# Substitutions in an antibody Fv against N-acetylglutamate synthase

Target, N-acetylglutamate synthase: MSTAVPNIYNNKTFRPASNSDNGEVDDTTRFHYHQDGSIVWAEYSGGSIAKGSLIATVKEDGSLDMRYHHVNTQGELMTGRCQSIPETLKDGRLRLKETWQWTSGDESSGESVLEEVRE

Starting Fv, numbered sequentially along each chain: VH: QVQLVQSGAEVKKPGASVKVSCKASGYTDTSYYINWVRQATGQGLEWMGWMDLGLGLTGYAQKFQGRVTMTRNTSISTAYMELSSLRSEDTAVYYCARLPWGGLPEYIWDRGVWGQGTTVTVSS VL: QSVLTQPPSVSAAPGQKVTISCSGSSSINDWFIVYWYQQLPGTAPKLLIYSNNKRPSGIPDRFSGSKSGTSATLGITGLQTGDEADYYCGTFDFESSYPRVFGGGTKLTVL

Folding the sequences together gives this model.
Amino acid sequence: MSTAVPNIYNNKTFRPASNSDNGEVDDTTRFHYHQDGSIVWAEYSGGSIAKGSLIATVKEDGSLDMRYHHVNTQGELMTGRCQSIPETLKDGRLRLKETWQWTSGDESSGESVLEEVRE
Amino acid sequence: QVQLVQSGAEVKKPGASVKVSCKASGYTDTSYYINWVRQATGQGLEWMGWMDLGLGLTGYAQKFQGRVTMTRNTSISTAYMELSSLRSEDTAVYYCARLPWGGLPEYIWDRGVWGQGTTVTVSS
Amino acid sequence: QSVLTQPPSVSAAPGQKVTISCSGSSSINDWFIVYWYQQLPGTAPKLLIYSNNKRPSGIPDRFSGSKSGTSATLGITGLQTGDEADYYCGTFDFESSYPRVFGGGTKLTVL
């Protein structure tokens, strides 16, 4: 029997801390996360991303099973899937460790890290 | 550089429990995250679970669900792994580790820093 | 649970090349990211390869990794007697609540 899923994502903003060479995020990219029960969604933009959206389910360990899509700054529609694992920094901010695969284009995969920012 | 120092060896009887500690020190990274991996003599590595110490989030391998409990004391940067209802096949070296993540800069994930291991022997 | 299969042993003479395979079961996604570990006798494992084919600083280039679909390969050239060890592949398994999984390990004997 699983425990209740953690409610750790709602109203948090994330910024990339790293990404694989084949990703489209950079230091200017921002993700605005929302959560309702076991459902997480976010809006994002910045870097090579004009406008993006993601949706995910939350597991009892806080990990996310995620689908994303965005239009990049070249006007291309990009889609992908991602698994995201949270960890807590000493200052209480979240770090999200992510493995992803494009489901459009060359279908390559990569790794990335997001870290919570407080504005 | 991060160091993980584990508690000493344990000898237990079948049916008992064991609690192994893992104290982290020497941070260059501000992360609170520990994995537990065991290895029976002459056998392979077996992942038991992980804990995020800050929020107390845990993920346990299916095989250990119901027998393993991971806890923490964040004020002393220490993680604990308790395994109950011990059997002879639980005889192993138990490691805590910060396992690598290639999405982070190499110096942050500490190249897979492991504790020294804690030998647990279960015998009647 | 191991979803990664490795041969139990391999052997080769000093100076030769050996490869060690790591095959994902049908339950693993073909986009998985593989890591390789070396465990010398009496020691904790040490990372050799991360992110399929990248070497951490200090790992010589005679160790290499590759991945195709659900299969991965560790290559070791110029074998030395000090390479005699157990070698494990590992990955993330997101199908359950545990993020890490190891293969069963491969014992390398240098003859």
């Amino acid at each position: 029997m699983s425990t209740a899923v953690p409610n750790i994502y709602n109203n948090k903003t994330f910024r990339p801390a790293s990404n694989s060479d084949n990703g489209e995020v950079d230091d200017t990219t921002r993700f605005h996360y929302h959560q309702d029960g076991s459902i997480v969604w976010a809006e994002y933009s910045g870097g090579s991303i004009a406008k993006g959206s993601l949706i995910a389910t939350v597991k009892e360990d806080g990990s996310l099973d995620m689908r994303y899509h965005h239009v990049n700054t070249q006007g291309e529609l990009m889609t992908g899937r991602c698994q995201s694992i949270p960890e807590t920094l000493k200052d209480g901010r979240l770090r999200l460790k992510e493995t992803w695969q494009w489901t459009s284009g060359d279908e390559s995969s990569g790794e990335s890290v997001l870290e919570e920012v407080r504005e | 550089q991060v160091q993980l120092v584990q508690s000493g060896a344990e000898v237990k009887k079948p049916g008992a429990s064991v609690k192994v500690s893992c104290k982290a020190s020497g941070y260059t990274d501000t992360s609170y995250y520990i994995n537990w991996v065991r290895q029976a003599t002459g056998q392979g590595l077996e992942w038991m679970g992980w804990m995020d110490l800050g929020l107390g989030l845990t993920g346990y391998a299916q095989k250990f669900q119901g027998r393993v409990t991971m806890t923490r004391n964040t004020s002393i940067s220490t993680a604990y792994m308790e395994l109950s209802s011990l059997r002879s096949e639980d005889t192993a070296v138990y490691y805590c580790a910060r396992l690598p993540w290639g999405g982070l800069p190499e110096y942050i994930w500490d190249r897979g820093v492991w504790g020294q291991g804690t030998t647990v022997t279960v015998s009647s | 649970q191991s979803v990664l299969t490795q041969p139990p042993s391999v052997s080769a003479a000093p100076g030769q090349k050996v490869t060690i395979s790591c095959s994902g079961s049908s339950s693993i996604n073909d986009w998985f990211i593989v890591y390789w570990y070396q465990q010398l006798p009496g020691t904790a494992p040490k990372l050799l390869i991360y992110s399929n084919n990248k070497r951490p600083s200090g790992i010589p280039d005679r160790f290499s990794g590759s991945k195709s679909g659900t299969s991965a390969t560790l290559g070791i050239t110029g074998l030395q007697t000090g390479d005699e060890a157990d070698y494990y592949c590992g990955t993330f398994d997101f199908e359950s609540s545990y993020p890490r999984v190891f293969g069963g390990g491969t014992k390398l004997t240098v003859l």

All structures and binding effects described here come from computation rather than measurement.

## Light-chain I28L + S96G + S97T

None of the three original residues touches the target steadily. Predicted binding is essentially unchanged, so the starting design remains the running best. The replacements make no steady contacts either, which probably explains the indifference, although light-chain F94 loses a backbone hydrogen bond to target K59.

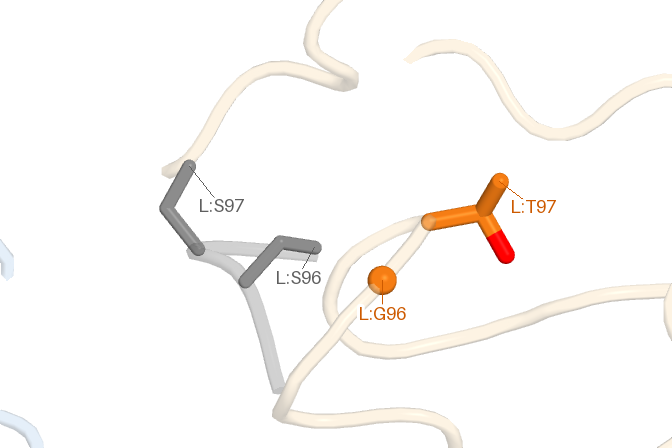
Light-chain S96G + S97T, with old side chains in gray overlaid on new ones in orange; target residues, blue in other close-ups, are too distant to appear. Here and below, any dashes link polar atoms that lie close in one sampled model; some don't hold up in repeat predictions, and the text doesn't count them.

## Heavy-chain T28E + Y32L, light-chain S96G

Of these residues, only heavy-chain Y32 engages the target, packing against K90 and sharing a backbone hydrogen bond with T88. Predicted binding is improved, and this variant becomes the running best. None of the replacements makes a steady contact, though light-chain P99 now meets target I85. The contacts do not clearly explain the gain.

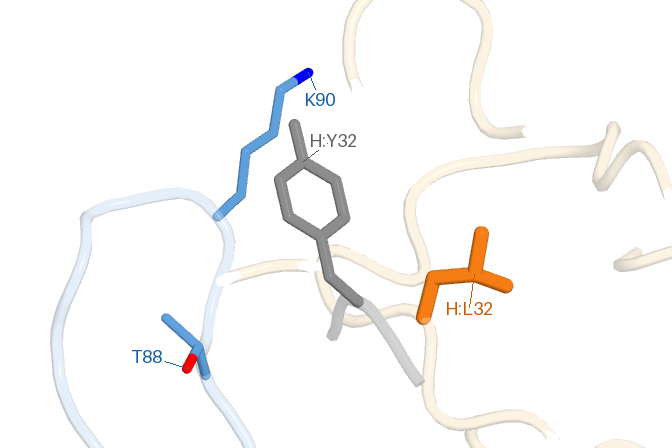
Heavy-chain Y32L with target T88 and K90.

## Heavy-chain W101I + L104P, light-chain Y98V

In CDR-H3, heavy-chain W101 covers target I85, K97, E98 and T99, while L104 rests on target R95 and V113. Light-chain Y98 has no steady partner. The calculation disfavors the variant. The isoleucine keeps only I85 and K97, and the proline sits against target S18. Smaller side chains probably cover this surface less well.

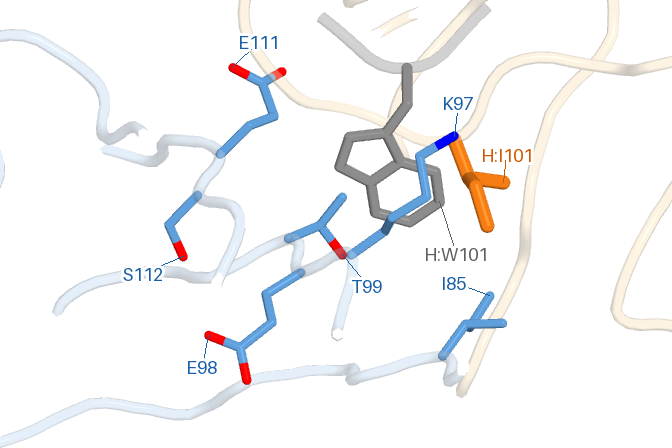
Heavy-chain W101I with target I85, K97, E98 and T99.

## Heavy-chain T30S + G54S + L104Y

T30 grazes target T88 through K90, G54 grazes T88, and L104 lies against target R95 and V113. Predicted binding is reduced. Yet S54 now packs against T88, and Y104 hydrogen-bonds to target E87 while trading V113 for K97. Losing the nonpolar V113 contact may matter, but the cause is not isolated.

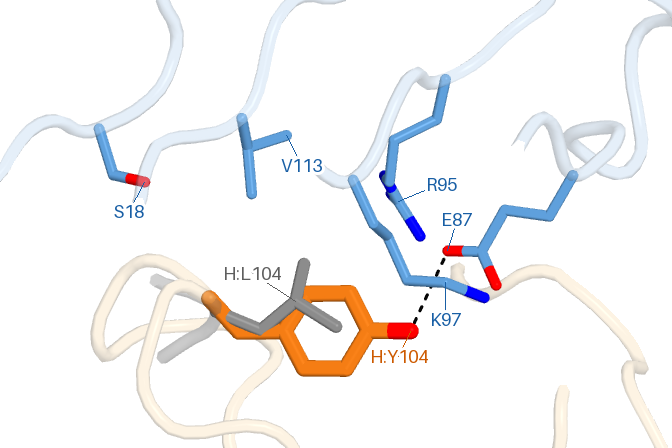
Heavy-chain L104Y with target E87, R95, K97 and V113.

## Heavy-chain W50Y + G103Y, light-chain Y98F

Heavy-chain W50 contacts target D61 and I85, and the G103 backbone hydrogen-bonds to target S18. Light-chain Y98 makes no lasting contact. The calculation strongly disfavors this combination and cannot place the antibody reliably. A tyrosine may not fit where glycine sat, but no contacts are available to test that idea.

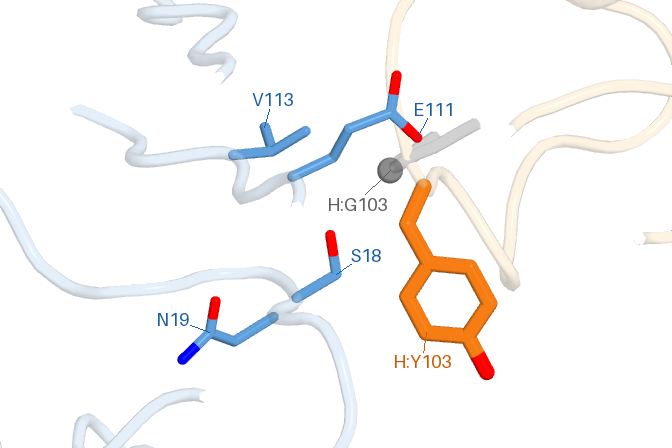
Heavy-chain G103Y with target S18, N19, E111 and V113.

## Heavy-chain D52N + G54A + G59I

In CDR-H2, D52 lies against target E87 and hydrogen-bonds to both the backbone and side chain of target T88. G54 and G59 brush target T88 and D61, respectively. Predicted binding is sharply reduced, with no dependable model of the complex. Asparagine swaps an acceptor oxygen for a donor group, which could upset the bonds to T88.

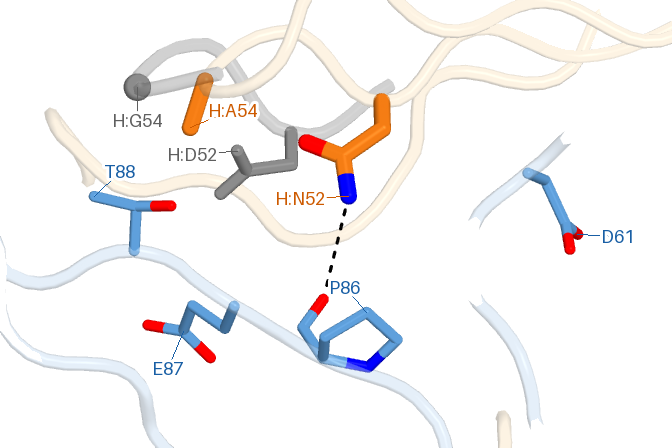
Heavy-chain D52N + G54A with target D61, P86, E87 and T88.

## Heavy-chain Y33R + D52N + L104I

Y33, in CDR-H1, touches target I85, E87 and K97. D52 holds target T88, and L104 meets target R95 and V113. This variant is heavily disfavored by the calculation. R33 forms a salt bridge with E87 but approaches the positively charged K97, and N52 bonds to the target P86 backbone instead of T88. Charge repulsion and the lost T88 bonds are both plausible costs.

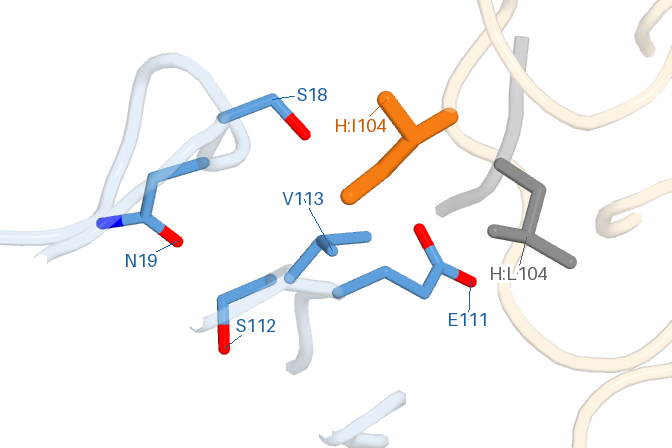
Heavy-chain L104I, overlaid on the new pose, with target S18, E111 and V113.

## Heavy-chain L57P + G102A, light-chain F94W

Heavy-chain L57 rests on target P6 and D61, and the G102 backbone bonds to target E111. Light-chain F94 covers target Q83, I85 and T99. Predicted binding is greatly reduced, and the pose is uncertain. Proline and alanine restrict the backbone while tryptophan adds bulk, so any of them might distort its loop.

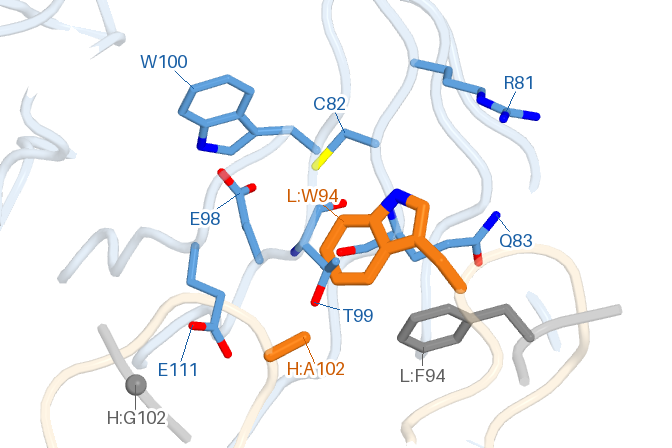
Light-chain F94W and heavy-chain G102A, laid onto the earlier pose, with target Q83, T99 and E111.

## Heavy-chain S31Y, light-chain D30H + W31I

Heavy-chain S31 bonds to target E87 and touches L89. In CDR-L1, light-chain D30 skims target R81 and Q101, while W31 spreads over target R81 to Q83 and T99 to Q101. Predicted binding is about the same, so these substitutions are not kept. The isoleucine retains much of the tryptophan's footprint, and the tyrosine and histidine add backbone hydrogen bonds to target T88 and R81, respectively. Gains and losses may cancel.

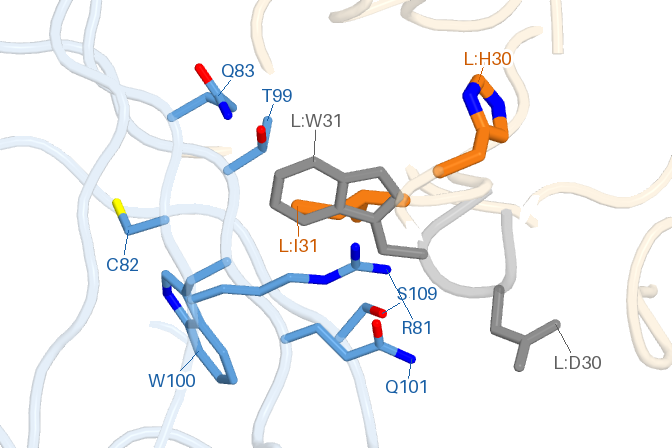
Light-chain D30H + W31I with target R81, T99, W100 and Q101.

## Heavy-chain L57W + W101Y, light-chain W31H

All three original residues provide packing: heavy-chain L57 on target P6 and D61, heavy-chain W101 around target K97, and light-chain W31 around target W100. The calculation strongly disfavors the variant. With no trustworthy pose, the loss cannot be traced to particular contacts.

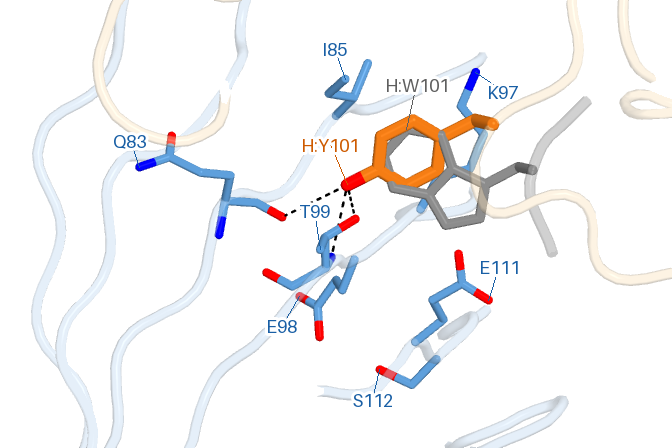
Heavy-chain W101Y with target I85, K97, E98 and T99.

## Heavy-chain G102Y, light-chain N29E + F94L

Heavy-chain G102 bonds through its backbone to target E111. Light-chain N29 just reaches target R81, and F94 spans target Q83, I85 and T99. A large reduction in predicted binding follows. The tyrosine packs against T99 and E111 without the hydrogen bond, the leucine keeps only Q83, and heavy-chain W101 loses T99. Added bulk in CDR-H3 and lost packing in CDR-L3 may both contribute.

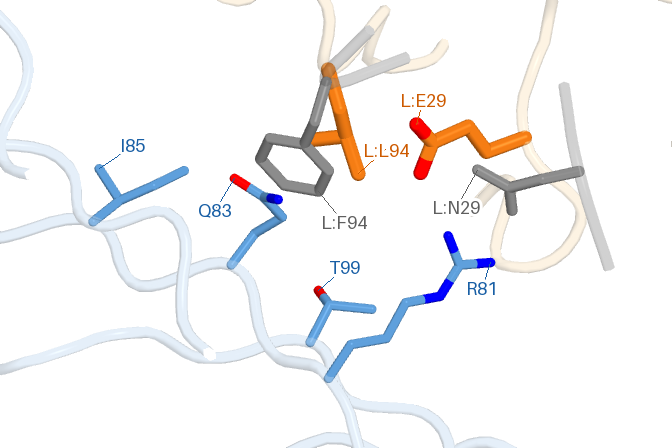
Light-chain N29E + F94L with target R81, Q83, I85 and T99.

## Heavy-chain D52Y + I108L, light-chain S51H

Heavy-chain D52 and light-chain S51 hydrogen-bond to target T88 and E111, respectively, while heavy-chain I108 grazes target R95. Predicted binding is much reduced, and no reliable arrangement emerges. Bulky rings probably cannot reproduce the bonds made by short polar side chains.

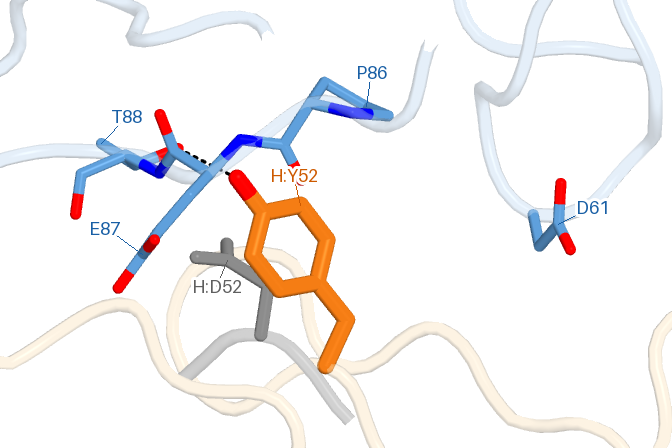
Heavy-chain D52Y with target D61, P86, E87 and T88.

## Heavy-chain W50I + L55E + T58R

Within CDR-H2, W50 meets target D61 and I85, L55 rests on target I8, and T58 brushes D61. The calculation weighs heavily against this set and leaves its placement unresolved. Shrinking the tryptophan and putting a charge beside nonpolar I8 are possible causes.

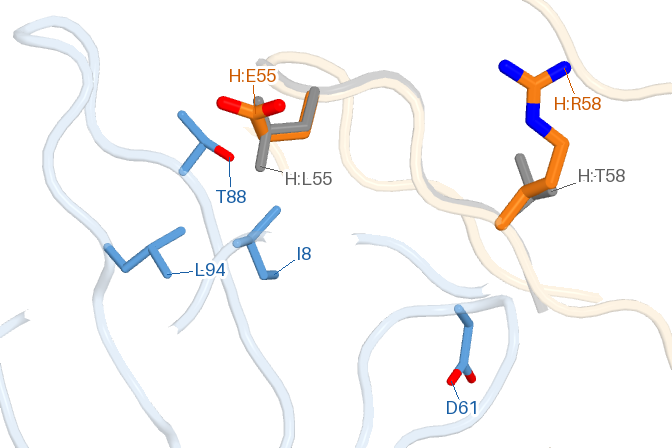
Heavy-chain L55E + T58R with target I8, D61, T88 and L94.

## Heavy-chain G59K + W101S + G103Q

G59 lightly touches target D61, W101 covers target I85 and K97 to T99, and G103 bonds to target S18. Predicted binding is steeply reduced. The lysine packs against D61 and the glutamine adds a hydrogen bond to target S20, but the serine reaches only K97. The added contacts apparently cannot replace the tryptophan's broad ring.

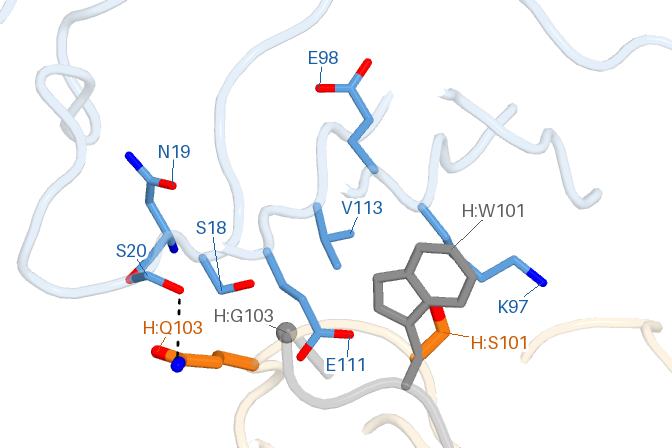
Heavy-chain W101S + G103Q with target S18, S20, K97 and E98.

## Heavy-chain T30L + W101D + L104I

T30 skims target T88 through K90, W101 covers the patch around target K97, and L104 touches target R95 and V113. The variant is disfavored by the calculation. The aspartate forms a salt bridge with K97 but gives up the rest of the patch, and the isoleucine keeps only V113. A charge pair seems a poor exchange for that packing.

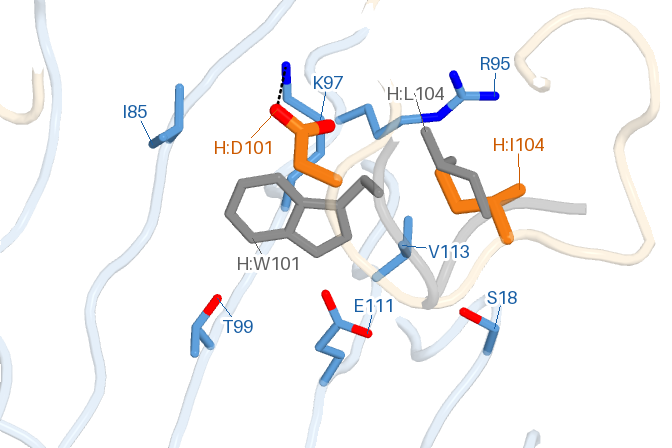
Heavy-chain W101D + L104I with target I85, R95, K97 and V113.

## Heavy-chain Y33Q + T58M, light-chain W31D

Heavy-chain Y33 lies against target I85, E87 and K97, and T58 grazes target D61. Light-chain W31 covers target R81 to Q83 and T99 to Q101. The calculation favors this variant, making it the running best. The glutamine hydrogen-bonds to K97, while the methionine still only grazes D61. The aspartate bonds to target S109, light-chain N29 to S109 and Q101, and light-chain D30 to Q101. This polar network may suit these side chains better than aromatic packing does, though no substitution can be credited alone.

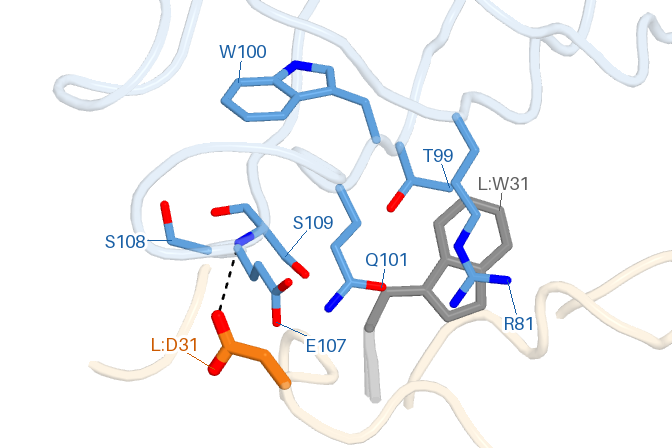
Light-chain W31D with target R81, W100, Q101 and S109.

## What this target wants from a binder

The overall best carries heavy-chain T28E + Y32L + Y33Q + T58M and light-chain W31D + S96G. Its predicted binding is greatly improved over the start, and its interface is modelled with moderate confidence.

Final sequence: VH: QVQLVQSGAEVKKPGASVKVSCKASGYEDTSLQINWVRQATGQGLEWMGWMDLGLGLMGYAQKFQGRVTMTRNTSISTAYMELSSLRSEDTAVYYCARLPWGGLPEYIWDRGVWGQGTTVTVSS VL: QSVLTQPPSVSAAPGQKVTISCSGSSSINDDFIVYWYQQLPGTAPKLLIYSNNKRPSGIPDRFSGSKSGTSATLGITGLQTGDEADYYCGTFDFEGSYPRVFGGGTKLTVL

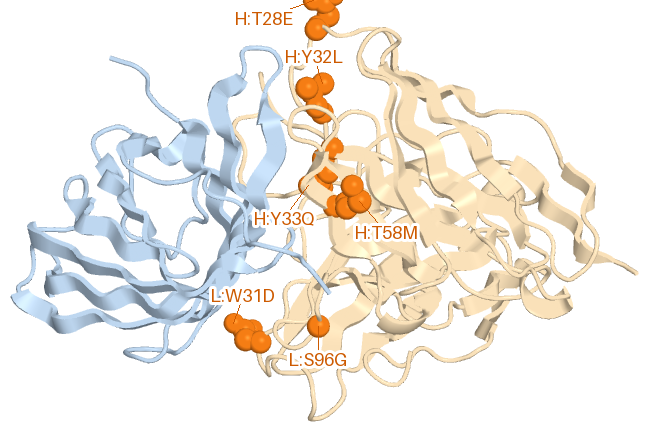
The final complex, with the target pale blue, the binder pale orange and the substituted side chains as orange spheres.

The predictions favor large aromatic side chains over the target's strands: heavy-chain W101 on target I85 and K97 to T99, and light-chain F94 around target Q83 and T99. Heavy-chain W50 and L57 add packing at target D61, and heavy-chain L104 at target V113.

Around this packing, they favor hydrogen-bonding groups. Heavy-chain D52 pairs with target T88, heavy-chain Q33 with target K97, light-chain Y35 and S51 with target E111, and light-chain N29 to D31 with target Q101 and S109. The aromatics at heavy-chain 32 and 33 and light-chain 31 are replaceable.

Because substitutions always come in groups, the warnings are inferences. The predictions argue against replacing heavy-chain D52 or L104, shrinking heavy-chain W50 or W101, enlarging heavy-chain G102 or G103, changing light-chain F94, or placing a positive charge beside target K97.